# Designing a minibinder against gamma-glutamylcyclotransferase

The target is gamma-glutamylcyclotransferase from Oceanospirillales.

Target sequence (possibly a single domain): MAKQHWIFGYGSLICADSRSRTGVTGEALAVEVDGLERSWNVALADADLSVVGIRQRQGQQAGGMLFPVEEDQLPLFDAREKEYLRVELASQNIKSLGNEALPEGHFWVYLPPEQTSPHPIAQSYLDVILHGCLQEGEAFARHFLKFTHDWKERLDDRQQPLYPRALKPQQQEQWLPKIDSLLTQLRS

Starting binder sequence: MTDEEIMALTDALLEAAEAMEDAGFSHAELRRFFRRYQRFIRRYRDFIRRYSRKLAFQYRAYGWYNN

Every structure and every effect on binding described here is predicted by computation, not measured.

## Step 1. Position 31

The first edit is Arg31 to Pro, in the binder's helix 2, where the arginine sits near the like-charged target Lys82. The edit is predicted to weaken binding, so the starting design remains the reference, the best so far. The variant cannot be placed reliably on the target, perhaps because proline disrupts the helix.

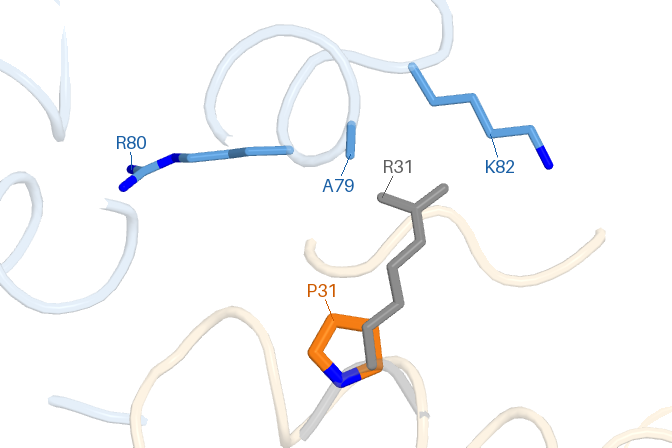
Arg31 to Pro, overlaid on the reference pose, with the old side chain gray, the new one orange, and target Ala79, Arg80 and Lys82 blue. Here and below, any dashes link polar atoms that lie close in one sampled model; the discussion ignores those that don't recur across predictions.

## Step 2. Positions 31 and 58

Arg31 to Met comes with Gln58 to Trp, in helix 3, where the glutamine rests on target Pro164. The calculation strongly favors the pair, which becomes the reference. Met31 lies against target Ala79, while Trp58 keeps the Pro164 contact and hydrogen-bonds to the backbone of target Leu162. Relief of charge repulsion and the added bond may both help.

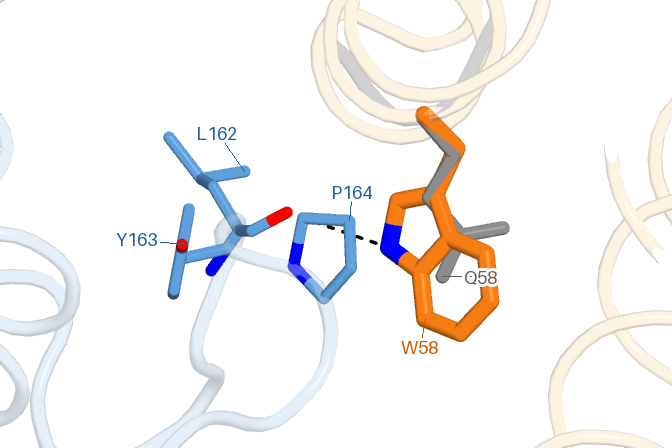
Gln58 to Trp beside target Leu162, Tyr163 and Pro164.

## Step 3. Positions 21 and 53

The edits are Glu21 to Ser and Arg53 to Pro. Glu21, in helix 1, forms salt bridges with target Arg21 and Arg165; Arg53, in helix 3, hydrogen-bonds to the target's Ala47 backbone and touches Leu162. By the score, the variant is far inferior. Ser21 hydrogen-bonds to target Arg21, but the salt bridges, the Ala47 bond and Trp58's hydrogen bond disappear. Proline may also distort helix 3.

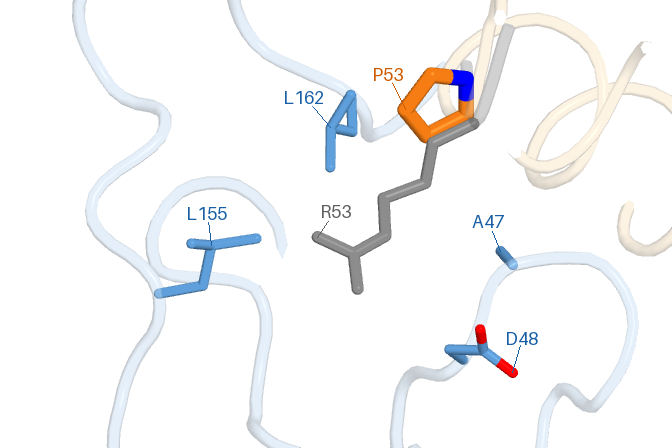
Arg53 to Pro among target Ala47, Asp48, Leu155 and Leu162.

## Step 4. Positions 49 and 53

Arg49 to Glu accompanies Arg53 to Met. From helix 2, Arg49 bonds to the target's Ala45 backbone, touches Asp46 and pairs with Asp48. Predicted binding weakens sharply, and no dependable pose emerges. Glutamate probably repels the aspartates, and methionine's side chain cannot donate a hydrogen bond to target Ala47.

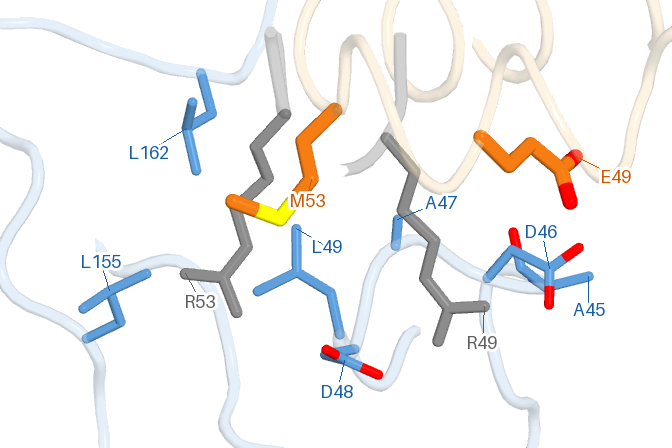
Arg49 to Glu and Arg53 to Met near target Ala45 through Leu49.

## Step 5. Positions 45, 66 and 67

This step combines Arg45 to Tyr, Asn66 to Ile and Asn67 to Arg. Arg45, in helix 2, forms a salt bridge with target Asp46; in the binder's tail, Asn66 touches target Arg80 and Asn67 bonds through its backbone to target Ser12. The calculation disfavors the set. Tyr45 hydrogen-bonds to Asp46, but neither tail residue holds a lasting contact, and binder Arg49 loses its salt bridge. Any of these losses could contribute.

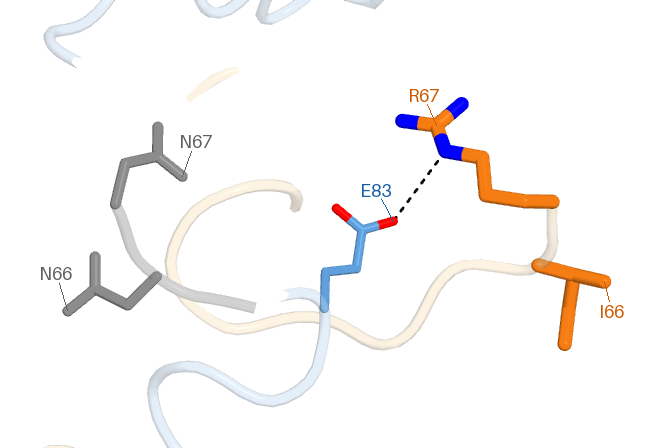
Asn66 to Ile and Asn67 to Arg near target Glu83, with the old binder overlaid on the new pose.

## Step 6. Positions 56, 57 and 67

Next come Ala56 to Leu, Phe57 to Glu and Asn67 to Glu. In helix 3, Ala56 meets target Asp46 and Ala47, and Phe57 nestles among target Leu44, Leu49, Leu162 and Tyr163. The edits are predicted to weaken binding greatly. The binder adopts a different pose, with Glu67 bonding to the target backbone from Tyr10 to Leu13 while Leu56 and Glu57 disengage. A charge facing the hydrophobic pocket is a plausible cause, though not isolated.

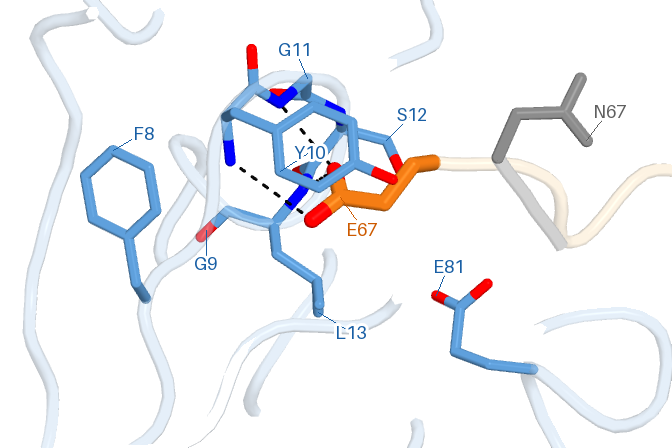
Asn67 to Glu beside target Phe8 through Leu13 and Glu81.

## Step 7. Positions 53 and 65

Arg53 to Glu is paired with Tyr65 to Phe, in the tail, where the tyrosine contacts target Leu44, Glu83 and Tyr84. The result is heavily disfavored by the calculation. No trustworthy pose is available to explain it, although Glu53 might be repelled by target Asp48.

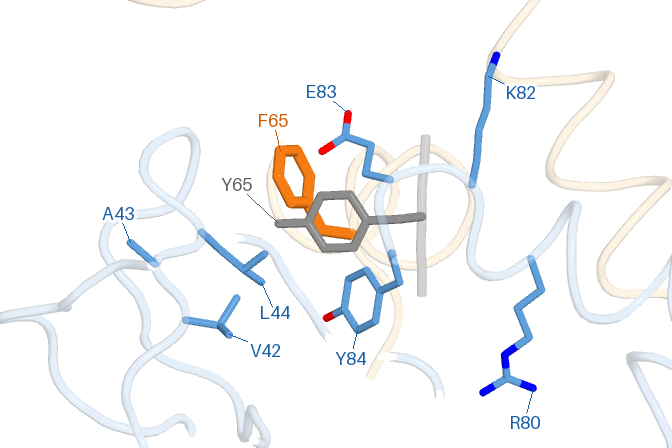
Tyr65 to Phe near target Leu44, Glu83 and Tyr84.

## Step 8. Position 67

Asn67 to Met changes only the terminal residue, whose backbone bonds to target Ser12. Predicted binding is essentially unchanged, and the step 2 design remains the reference. Met67 settles against target Tyr10, Leu13, Glu81 and Tyr84, while binder Asn66 picks up a bond to Ser12, suggesting an even trade.

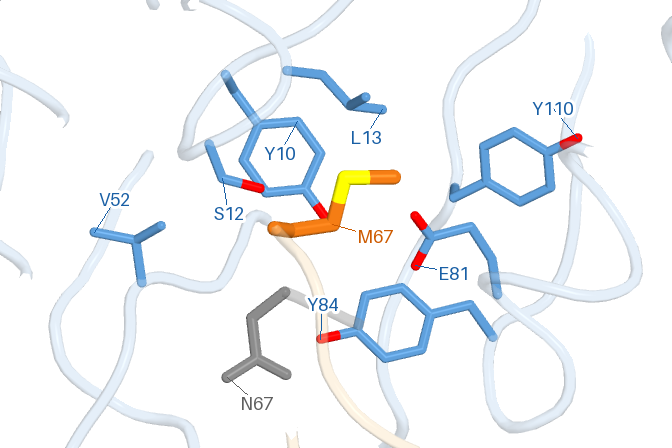
Asn67 to Met among target Tyr10, Leu13, Glu81 and Tyr84.

## Step 9. Positions 66 and 67

Asn66 to Phe and Asn67 to Glu replace the residues that meet target Arg80 and Ser12. The calculation shows no real preference, so neither is kept. Phe66 reaches target Leu44, Val51, Tyr125 and Tyr163, and Glu67 bonds to the target backbone from Tyr10 to Leu13. Repulsion from nearby target Glu81 may offset these gains.

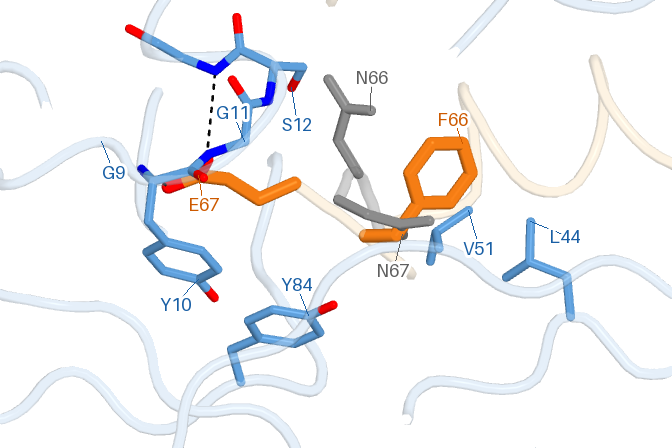
Asn66 to Phe and Asn67 to Glu near target Gly9 through Leu13, Leu44 and Val51.

## Step 10. Position 54

Lys54 to Ala shortens a helix 3 side chain that leans on target Leu162. This single edit is far inferior by the score. Ala54 still touches Leu162, but Trp58 loses its hydrogen bond and Arg53 its packing against target Ala47. The long lysine may help position its neighbors.

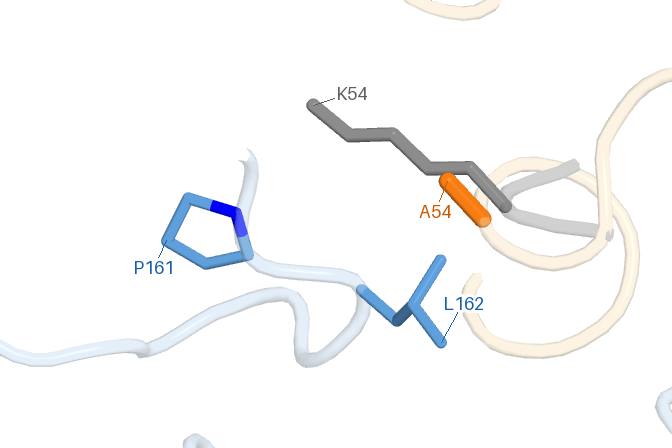
Lys54 to Ala beside target Pro161 and Leu162.

## Step 11. Positions 54, 58 and 66

Lys54 to Phe and Trp58 to Met alter two partners of target Leu162, while Asn66 to Asp alters a partner of target Arg80. Together they are predicted to weaken binding severely. The binder's placement is uncertain, so contacts offer no explanation, though methionine lacks tryptophan's hydrogen-bond donor.

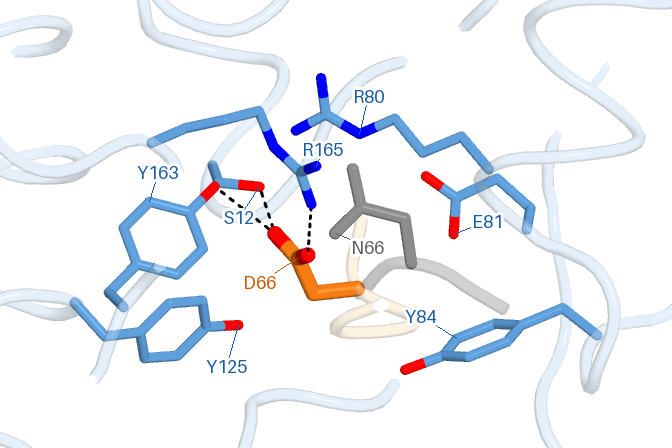
Asn66 to Asp near target Ser12, Arg80 and Glu81.

## Step 12. Positions 53 and 57

Arg53 to Lys keeps the charge beside target Ala47, and Phe57 to Leu keeps a hydrophobic residue at the target's leucine-lined pocket. The calculation strongly disfavors the pair. Lys53 touches Ala47 without the hydrogen bond; Leu57 contacts target Ala47, Leu49 and Pro164 but misses Leu44, Leu162 and Tyr163. Shape and reach apparently matter beyond chemical class.

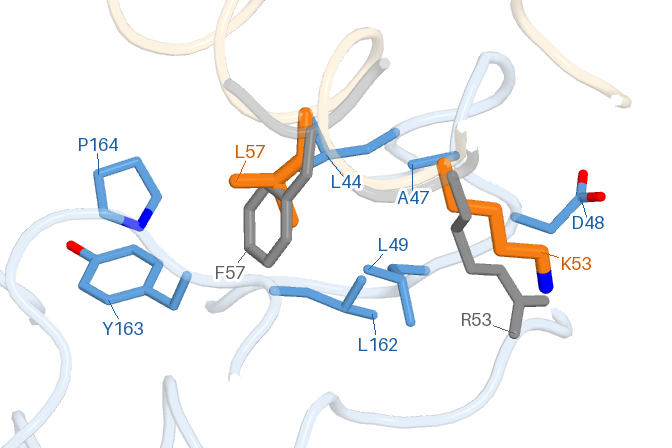
Arg53 to Lys and Phe57 to Leu among target Leu44, Ala47, Leu49 and Leu162.

## Step 13. Positions 65 and 67

Tyr65 to Gly removes the ring lying on target Leu44, Glu83 and Tyr84, and Asn67 to Pro changes the partner of target Ser12. The variant is superior by the score and becomes the reference. Gly65 only grazes target Arg80, while Pro67 touches target Val51 and bonds through its backbone to Ser12 and Tyr125. Glycine may let the tail turn while proline stiffens its tip.

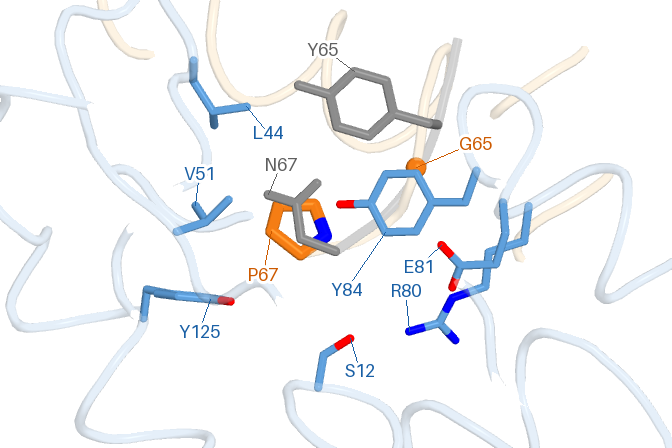
Tyr65 to Gly and Asn67 to Pro near target Ser12, Val51, Arg80 and Tyr125.

## Step 14. Positions 21 and 45

Glu21 to Leu and Arg45 to Lys replace the salt-bridge partners of target Arg21 and Asp46, respectively. The variant is about level by the score, and the reference stands. Lys45 preserves its bridge. Leu21 keeps a backbone bond to target Arg21 and lies against it, Pro164 and Arg165, which may compensate for the lost charge pair.

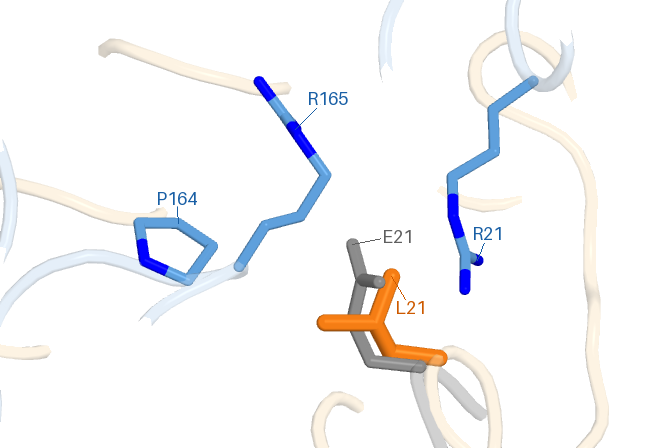
Glu21 to Leu beside target Arg21, Pro164 and Arg165.

## Step 15. Positions 25, 60 and 64

The edits are Phe25 to Ala, Arg60 to Leu and Trp64 to Tyr. Loop residue Phe25 just brushes target Arg21. In helix 3, Arg60 bonds to the target's Ala43 backbone and touches Leu44, and Trp64 rests on target Glu83. The trio is predicted to strengthen binding and is carried forward. Ala25 and Tyr64 keep the same partners, Leu60 covers target Leu44 and Asp46, and binder Tyr59 gains a hydrogen bond to Asp46. A closer fit there is plausible, but no single edit can be credited.

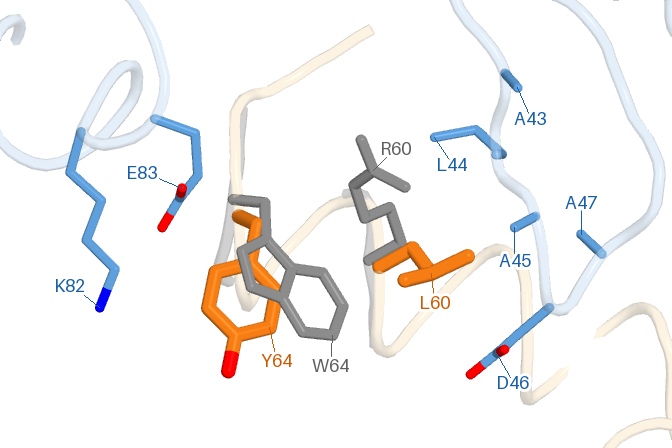
Arg60 to Leu and Trp64 to Tyr near target Leu44, Asp46 and Glu83.

## Step 16. Position 53

Arg53 to Gln replaces a residue that now contacts target Ala47, Leu155 and Leu162. The calculation favors the edit, giving a new reference. Gln53 retains the Ala47 backbone bond and the Leu162 contact, suggesting that hydrogen bonding matters more here than charge. Elsewhere, binder His27 and Met31 gain contacts with target Thr22 and Arg80, although Tyr59 loses its new bond.

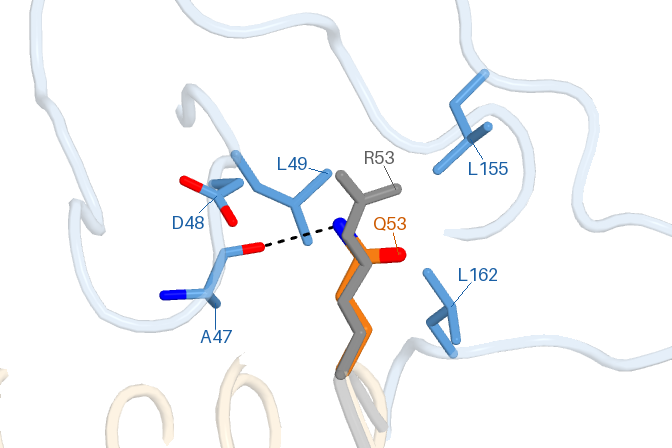
Arg53 to Gln among target Ala47, Asp48, Leu155 and Leu162.

## Step 17. Positions 53, 54 and 67

Gln53 to Arg and Lys54 to Arg, both beside target Leu162, join Pro67 to Phe. The proline now touches target Tyr10, Glu81, Tyr84 and Tyr110, with backbone bonds to Gly11, Ser12 and Leu13. The combination is inferior by the score. Arg54 bonds to the target's Pro161 backbone, and Phe67 shifts to target Leu44, Val51, Tyr125 and Tyr163, giving up the Gly11 and Leu13 bonds. Undoing step 16 may explain part of the decline.

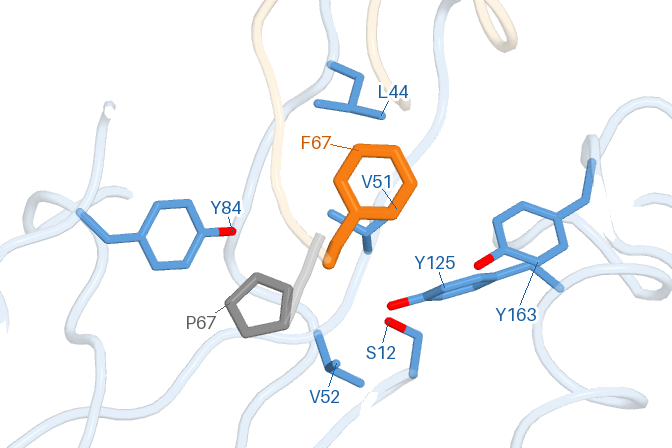
Pro67 to Phe among target Ser12, Leu44, Val51, Tyr125 and Tyr163.

## Step 18. Positions 54, 60 and 62

Helix 3 receives Lys54 to Asn, Leu60 to Phe and Tyr62 to Phe. Lys54 touches target Leu162, Leu60 spans target Leu44 and Asp46, and Tyr62 meets target Pro164 and hydrogen-bonds to Arg165. Binding is predicted to weaken substantially, and the edits are dropped. Phe60 loses Asp46, and Phe62 touches Arg165 without bonding. Asn54 still meets Leu162, but Trp58's hydrogen bond disappears, as in step 10, so shortening residue 54 may again contribute.

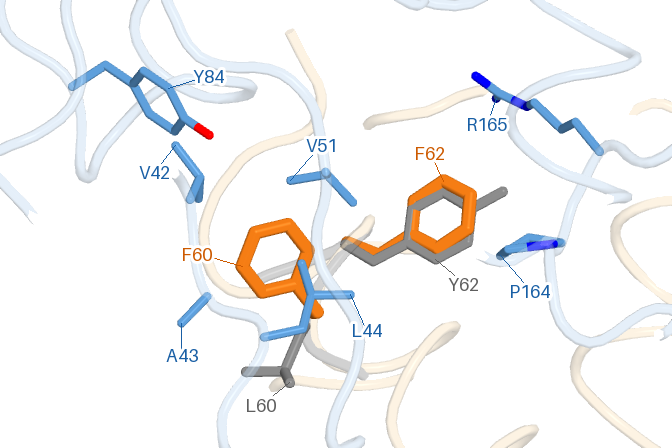
Leu60 to Phe and Tyr62 to Phe near target Leu44, Pro164 and Arg165.

## What this target wants from a binder

The best design overall comes from step 16 and is far superior to the start by the score. It carries Ala25, Met31, Gln53, Trp58, Leu60, Tyr64, Gly65 and Pro67, and its interface is predicted with confidence.

Final binder sequence: MTDEEIMALTDALLEAAEAMEDAGASHAELMRFFRRYQRFIRRYRDFIRRYSQKLAFWYLAYGYGNP

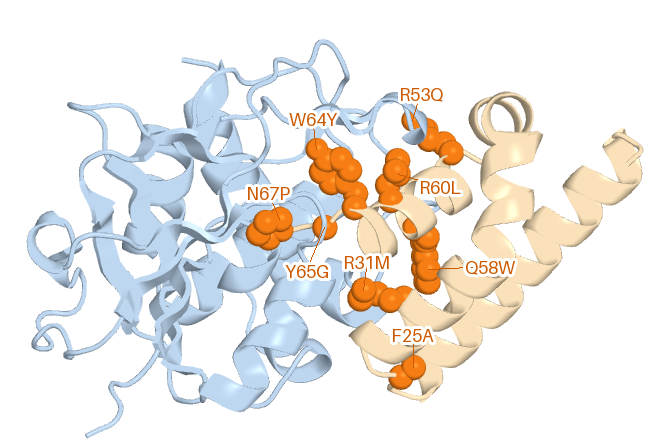
The final complex, with the target pale blue, the binder pale orange and side chains that differ from the start as orange spheres.

The predictions favor a hydrophobic core on the binder's helix 3. Aromatic Phe57 fills the pocket around target Leu44, Leu49, Leu162 and Tyr163, Leu60 covers Leu44, and Trp58 and Tyr62 combine packing on target Pro164 with hydrogen bonds. Single edits give the clearest preferences: glutamine over arginine at binder position 53, still bonding to the target's Ala47 backbone, and lysine over alanine at 54.

Around this core, favored designs keep positive side chains at 45 and 49 facing target Asp46 and Asp48, a neutral methionine at 31, and a Gly65–Asn66–Pro67 tail whose backbone meets target Gly11 through Leu13. Binder positions 21, 66 and 67 tolerate some variety, but extra contacts there need not improve predicted binding.

The calculations disfavor variants with proline in the helices at 31 or 53, acidic residues at 49, 53 or 57, or shorter side chains at 54 and 57. Most of those edits occur in combination, so their individual costs remain uncertain.